# Shaping a minibinder against shikimate kinase

The starting design is a 64-residue, three-helix minibinder that rests against shikimate kinase from Balneolaceae.

Target sequence: MDIDGEISEVIFLCGFMGAGKTTIGQKLAAELGRPFLDLDDRIVEKAGKPIPEIFEASGEGRFRAIERSALLEVARQFNGVVALGGGSLQNQHLLDHLKCNGLLIFIEAPIPVIIDRISQDANRPLLLDEQGEPKDRDTLKKELKMLYEDRLPLYEQAMITLNIKAGESADQQVKTLINKIRNYVAS

Starting binder: MKKFTKEEIFKILGKAMREKTPETLNKLKAVLKEAKELLESKDEESYKLAFEIFEFIFFYFYGK

A model of the two together, with the target as the first chain:
Amino acid sequence: MDIDGEISEVIFLCGFMGAGKTTIGQKLAAELGRPFLDLDDRIVEKAGKPIPEIFEASGEGRFRAIERSALLEVARQFNGVVALGGGSLQNQHLLDHLKCNGLLIFIEAPIPVIIDRISQDANRPLLLDEQGEPKDRDTLKKELKMLYEDRLPLYEQAMITLNIKAGESADQQVKTLINKIRNYVAS
Amino acid sequence: MKKFTKEEIFKILGKAMREKTPETLNKLKAVLKEAKELLESKDEESYKLAFEIFEFIFFYFYGK
Repeated sequence: MDIDGEISEVIFLCGFMGAGKTTIGQKLAAELGRPFLDLDDRIVEKAGKPIPEIFEASGEGRFRAIERSALLEVARQFNGVVALGGGSLQNQHLLDHLKCNGLLIFIEAPIPVIIDRISQDANRPLLLDEQGEPKDRDTLKKELKMLYEDRLPLYEQAMITLNIKAGESADQQVKTLINKIRNYVAS
Repeated sequence: MKKFTKEEIFKILGKAMREKTPETLNKLKAVLKEAKELLESKDEESYKLAFEIFEFIFFYFYGK
């Protein structure tokens, strides 16, 4: 891709689970000829155990410390595309740090698109209601809207926003994203 | 009326992702019931805890 020589910085993808960060990130990295990293994989590597086991054994405080350490190391040392975990971008200070060290991109998907994608995965015990039945769509929408509204003030400060449309292929999304990156760099 | 500490909630959620026994499912349902009640109570501290439970569920366990 002829844009590779125009970008020297790490690229961070933020946004909700189900927005397509991993797929878009992998394809973008391939187009740029650069490595791809999922931050959760780095957290697992640093902790030596899966994320559920970190919470079970050591609690949230320890997980947050590992998450922050992994993110800051990646921001300093990694030259590629990084998909951030949904909870990684926690505050203004961290947001400012990422923007000083790389290109922050918000992958914005509408809540209905997110619900459609997460509902395709059967056998997810944490998506059950209090009776043990799959949550209905209105309940999921309410819960996701709550999380969305909390994160949106930070995500909106990203340098680039890619709006995901229902039915749009990942290849089309990456082509759009590359054009947005090219325009951002030229401005 | 709080039934679980925050630490207990996250341990229960973490174990439910690893083990699908009747015991872990029953504890999970109890946590989900508490999260729903916390969200409905509408005070700030209850809302914050409910938010953290749903954040944990959606951001850290779904998709991995």

The binder's helix 3 lays aromatic side chains against target Met17, Ile118 and Leu147. Helix 1 faces target Glu56 and Glu60, while helix 2 follows the target loop around Leu126. All structures and binding effects here are computed predictions, not laboratory observations. In each trial, mutated residues belong to the binder and their partners to the target.

## The hydrophobic center and its surroundings

Would L32H/F58M make the binder better? Leu32 touches target Leu128 through Glu130, and Phe58 nestles among Met17, Ile118, Leu140, Leu144 and their neighbors.

Result: Probably not; predicted binding is worse. His32 hydrogen-bonds to target Glu143, but Met58 reaches only Leu144 and Leu147, suggesting an underfilled pocket.

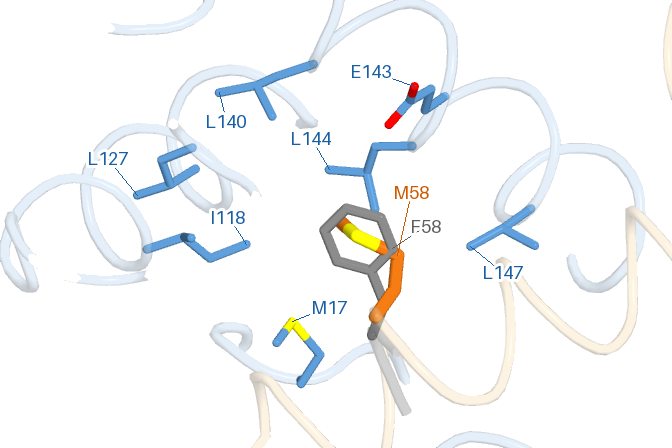
F58M, with the old side chain gray, the new one orange, and target residues including Ile118, Leu144 and Leu147 blue. These views use one predicted model apiece and draw its polar contacts as dashes; the discussion ignores those that don't recur across predictions.

What is the expected affinity change for F51L/Y62L? Phe51 meets target Met146, Leu147 and Asp150. Tyr62 lies against Met17, Ile118, Arg124 and Leu127 and hydrogen-bonds to the target backbone.

Result: An increase, making this the current lead. Leu51 keeps the same partners, while Leu62 touches target Leu127 and bonds through its backbone to Arg124. Leucine may fit one or both sites more easily.

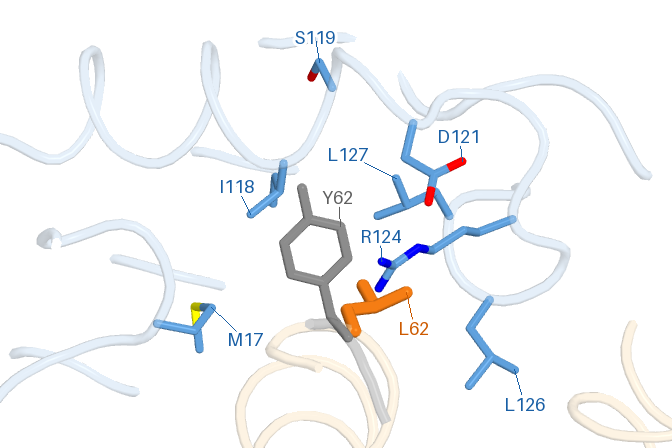
Y62L beside target Met17, Ile118, Arg124 and Leu127.

Suppose someone swaps in L28D/K36H/I57L. Is that an upgrade? Leu28 touches target Pro125 and Leu126, Lys36 pairs with Glu130, and Ile57 contacts Leu126.

Result: No, a large predicted downgrade. The variant cannot be placed reliably, so its contacts are unknown. Putting aspartate against a nonpolar patch is one possible cost.

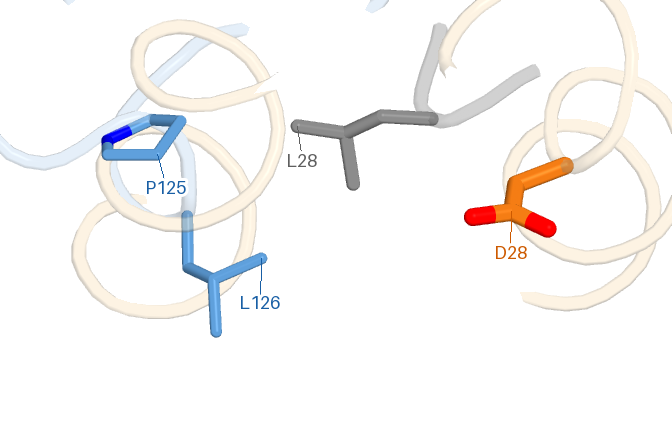
L28D, laid onto the earlier design's pose, near target Pro125 and Leu126.

Should I worry that Y47E/F58Q might wreck binding? Tyr47 leans on target Met146, and Phe58 fills the pocket around Leu144.

Result: Yes, binding is predicted to worsen greatly, and no dependable arrangement emerges. Polar glutamine plausibly suits the oily pocket poorly, though Glu47 may contribute.

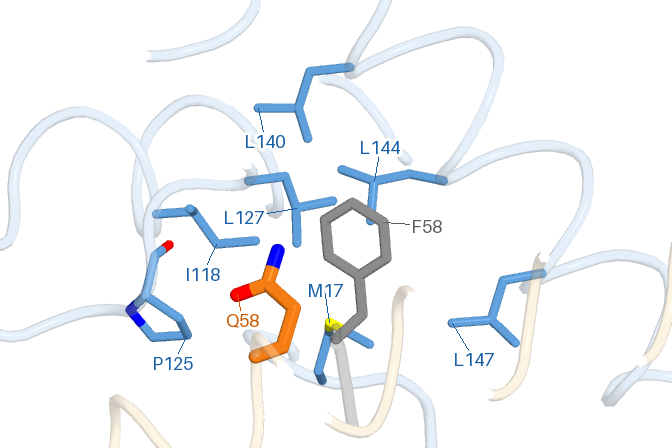
F58Q among target Met17, Ile118, Leu140 and Leu144.

## The charged rim

Would K29H/K33L/E55D improve the binder? Lys29 runs along target Glu130 through Gly132, Lys33 touches Glu130, and Glu55 forms salt bridges with Arg64 and Arg151.

Result: Probably not; modelled binding weakens. Leu33 and Asp55 keep those partners, but His29 retains only Gly132, and binder Phe59 and Tyr60 lose some packing. Removing lysines beside an acidic loop may also hurt.

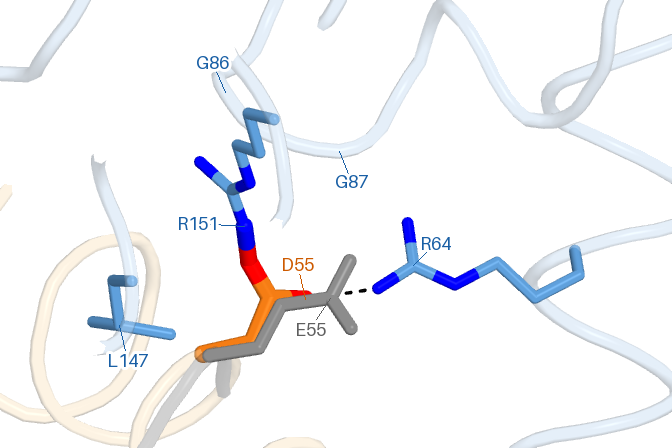
E55D with target Arg64, Gly86, Gly87 and Arg151.

How is affinity expected to change with K6E/K29R? Lys6 forms a salt bridge with target Glu60, and Lys29 follows the Glu130 loop.

Result: It decreases. The binder shifts, Glu6 faces the like-charged target Glu60, and Arg29 touches only Glu130. Repulsion and reduced loop contact could both matter.

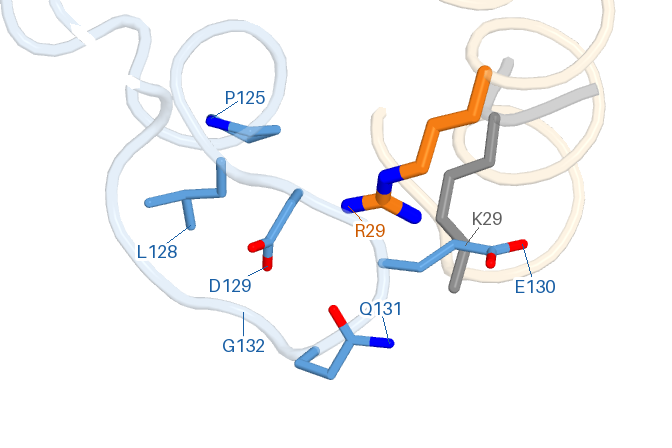
K29R beside target Glu130, Gln131 and Gly132.

## The glycine loop and the target's Phe55 patch

Suppose F10W/L32W/F59Y goes in. Is that an upgrade? Phe10 touches target Glu60, Leu32 touches Leu128, and Phe59 contacts Phe16, Gly86, Gly87, Leu147 and Arg151.

Result: Yes, a predicted upgrade, and it becomes the current lead. In a shifted pose, Trp10 spans target Phe55, Gly59 and Glu60, while Tyr59 meets Met17, Gly85 and Gly86. Trp32 reaches Leu126, Lys135 and Leu140 and hydrogen-bonds to Glu143. Larger rings with polar groups may suit these mixed surfaces, but no single mutation can be credited.

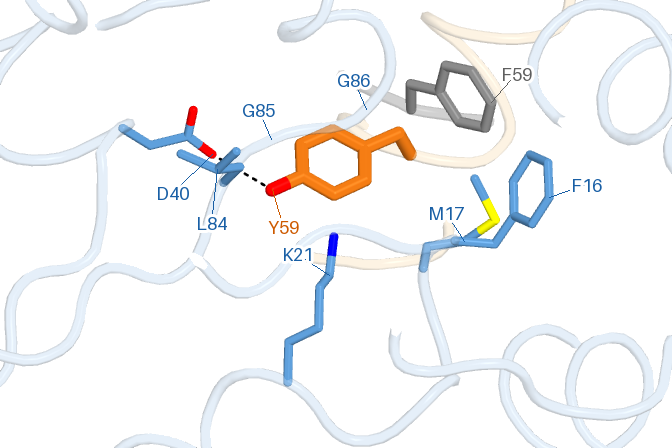
F59Y near target Met17, Lys21, Gly85 and Gly86.

Should I worry that E34Q/F56I might spoil binding? Glu34 has no lasting target contact, and Phe56 rests on target Phe55.

Result: No, predicted binding improves, and both mutations join the current lead. Gln34 still lacks a partner, Ile56 keeps target Phe55, and the binder's Met17 now reaches it too. These contacts do not clearly explain the gain.

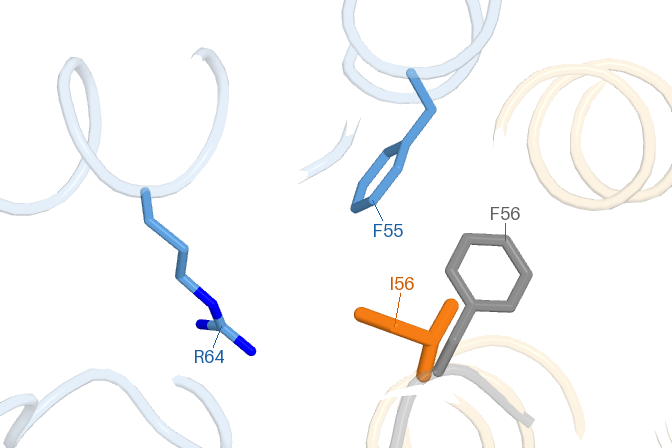
F56I beside target Phe55 and Arg64.

## Around the target's Leu126 loop

Would K36F/L62V make a better binder? Lys36 now touches target Thr139, while Leu62 contacts Ile118, Asn123, Leu126 and Leu127, its backbone bonding to Asn123.

Result: Probably not; computed binding is worse. Phe36 meets target Glu143, and Val62 keeps only Ile118. Valine may be too short to reach the loop.

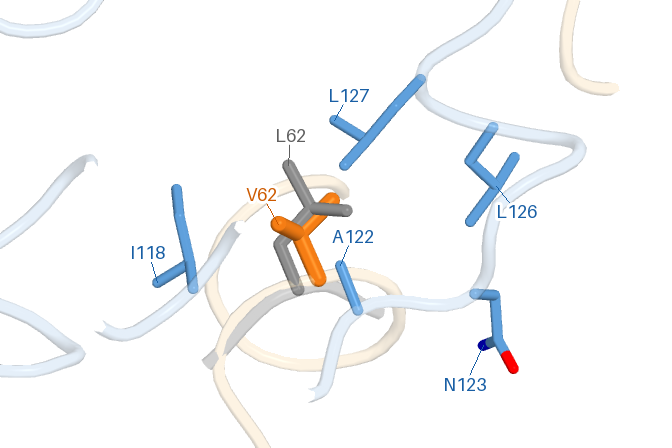
L62V with target Ile118, Asn123, Leu126 and Leu127.

What affinity change is expected from W32K/L51R? Trp32 lies against target Leu140 and bonds to Glu143. Leu51 covers Met146, Leu147 and Asp150.

Result: A decrease. The pose moves, Lys32 bonds to the backbone of target Pro125 and Leu128, and Arg51 pairs with Asp150. These polar links apparently fail to repay the packing these positions lose at Leu140 and Leu147.

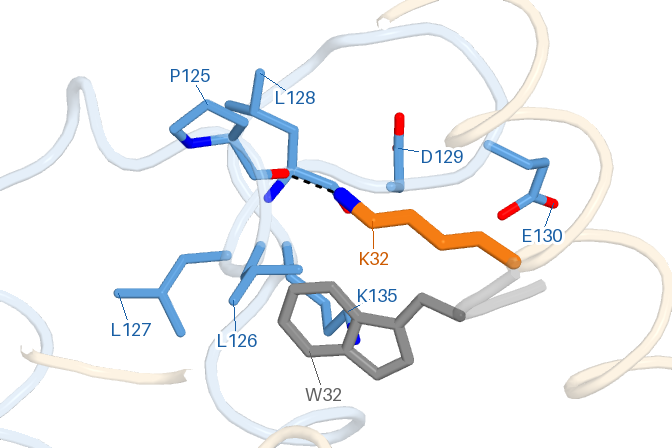
W32K near target Pro125, Leu126, Leu128 and Glu130.

Suppose someone introduces R18Y/L62F. Is that a step up? Arg18 forms a salt bridge with target Glu56, and Leu62 sits between Ile118 and the Leu126 loop.

Result: No, a predicted step down. Tyr18 touches target Pro52 and hydrogen-bonds to Glu53, while Phe62 keeps leucine's packing partners. The lost salt bridge is a likely cost, though the bulkier ring at 62 may also matter.

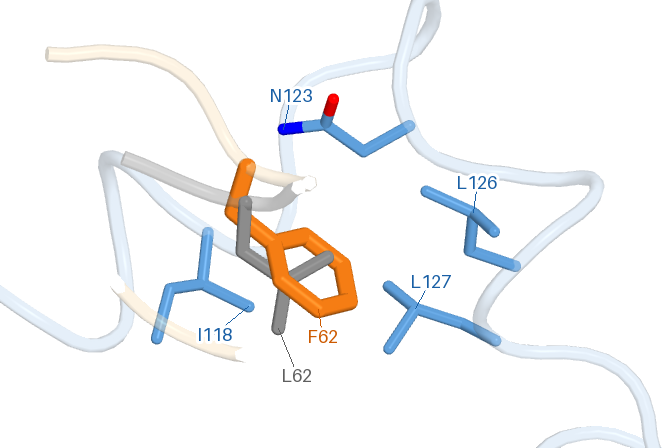
L62F among target Ile118, Asn123, Leu126 and Leu127.

## The acidic patches and the Met146 helix

Should I worry about E52D/K64L? Glu52 pairs with target Arg64 and Arg151 but lies near Glu60. Lys64 pairs with Asp38 and Asp40.

Result: Yes, predicted binding falls sharply. Asp52 loses target Arg64 yet stays near Glu60, and Leu64 moves to Met17, Gly18, Ile114 and Ile118. Giving up salt bridges without relieving the repulsion probably outweighs the new packing.

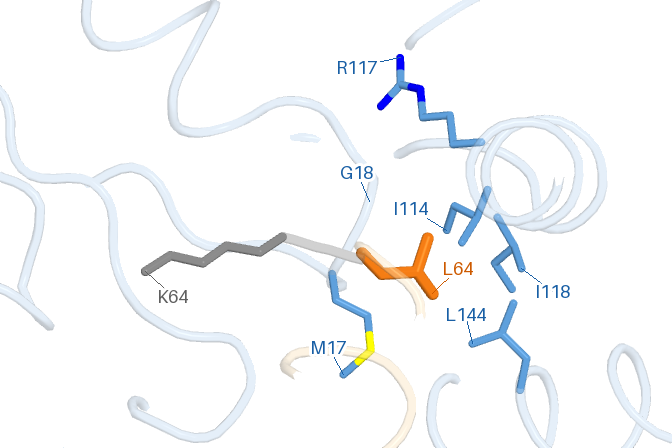
K64L, with the old binder laid onto the new pose, near target Met17, Gly18, Ile114 and Ile118.

Would L28A/E52R improve the binder? Leu28 contacts target Leu126, and Glu52 sits among Glu60, Arg64 and Arg151.

Result: Probably, yes; modelled binding strengthens, and this becomes the current lead. Ala28 only grazes target Leu126. Arg52 forms a salt bridge with Glu60 despite nearby Arg64, which again pairs with binder Glu55. Better charge matching is a plausible reason.

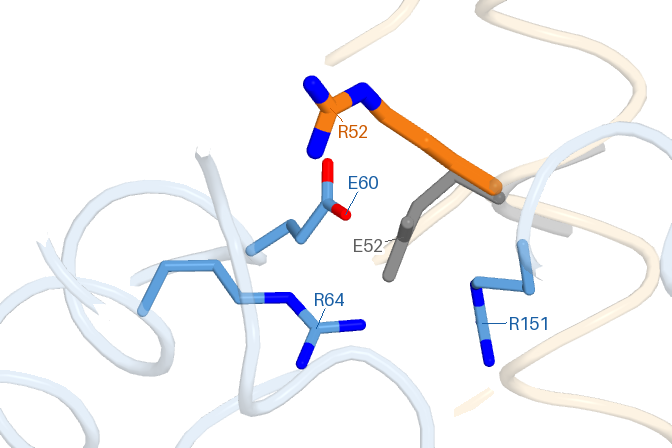
E52R with target Glu60, Arg64 and Arg151.

What is the expected affinity change for K6E/I56F? Lys6 now has no steady partner, and Ile56 touches target Phe55.

Result: None to speak of, so the current lead stays. Phe56 keeps target Phe55, and Glu6 approaches Glu60. This time K6E breaks no salt bridge, which may make it easier to tolerate.

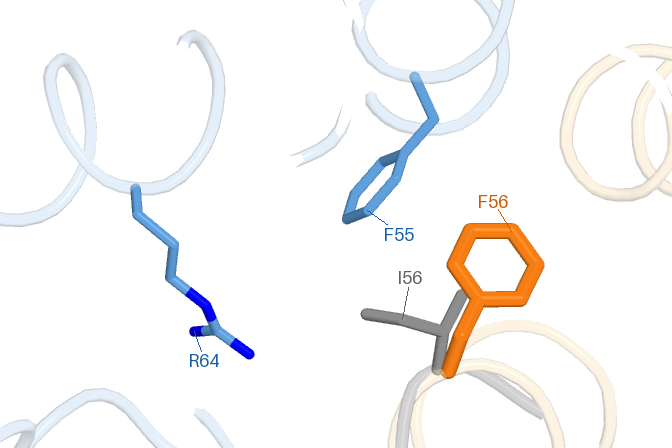
I56F beside target Phe55 and Arg64.

Suppose K11F/R18W is swapped in. Is that an upgrade? Lys11 brushes target Phe55 and Glu56, while Arg18 touches Glu53 and pairs with Glu56.

Result: No, a predicted downgrade. Phe11 rests against target Glu56, and Trp18 against Pro50 and Pro52. As with R18Y, a salt bridge disappears, suggesting that this acidic patch prefers a positive partner.

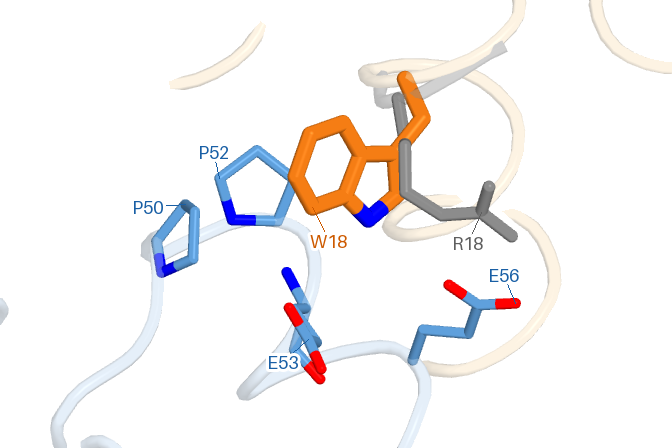
R18W near target Pro50, Pro52, Glu53 and Glu56.

Should I worry that Y47A/F54I might damage binding? Tyr47 contacts target Met146, and Phe54 contacts Glu143.

Result: No, predicted binding is about the same, and the current lead is kept. Ala47 loses contact, while Ile54 touches target Glu143 and Leu147. Either these rings matter little or new packing offsets their loss.

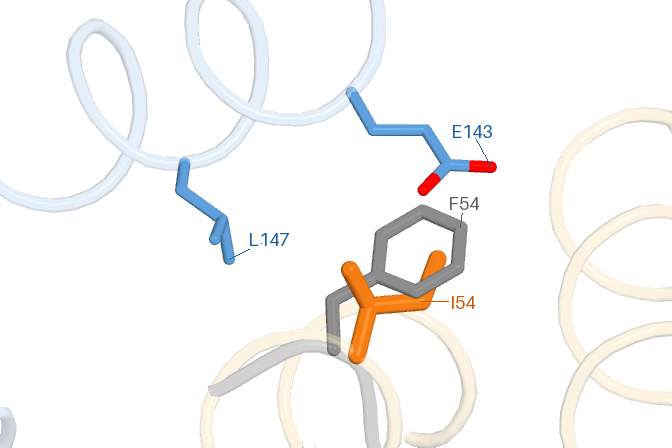
F54I beside target Glu143 and Leu147.

## The whole interface

The best design carries F10W/L28A/L32W/E34Q/F51L/E52R/F56I/F59Y/Y62L. It is predicted to bind far better than the start, with a confidently modelled interface.

Final binder: MKKFTKEEIWKILGKAMREKTPETLNKAKAVWKQAKELLESKDEESYKLALRIFEIIFYYFLGK

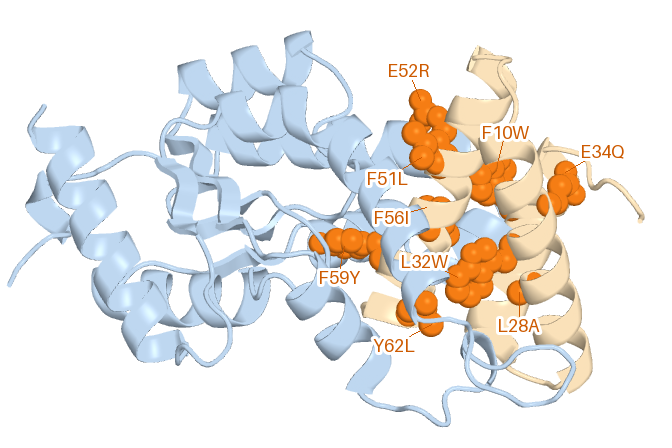
The final complex, with the target pale blue, the binder pale orange, and side chains that differ from the start as orange spheres.

What does this target want from a binder? Because mutations come in groups, individual preferences are inferences. The predictions favor a largely hydrophobic helix 3, with Phe58 in the pocket by target Leu144 and medium-sized leucines at 51 and 62. They also favor rings that can hydrogen-bond: in the final design, binder Trp32 bonds to target Glu143, Tyr59 to target Lys21 and nearby backbone, and Tyr60 to target Asp40.

Around that center, they favor complementary charges, with binder Arg18 and Arg52 facing target Glu56 and Glu60, and binder Glu55 facing target Arg64 and Arg151. Binder Lys29, which bonds to the target loop's backbone, looks worth keeping, as does Lys64, although its earlier salt bridges are absent from the final model. Binder positions 47, 54 and 56 appear more forgiving.

The predictions disfavor a smaller or polar residue at binder position 58, valine or a ring at 62, an aromatic at 18, lysine at 32, and an acid at 28.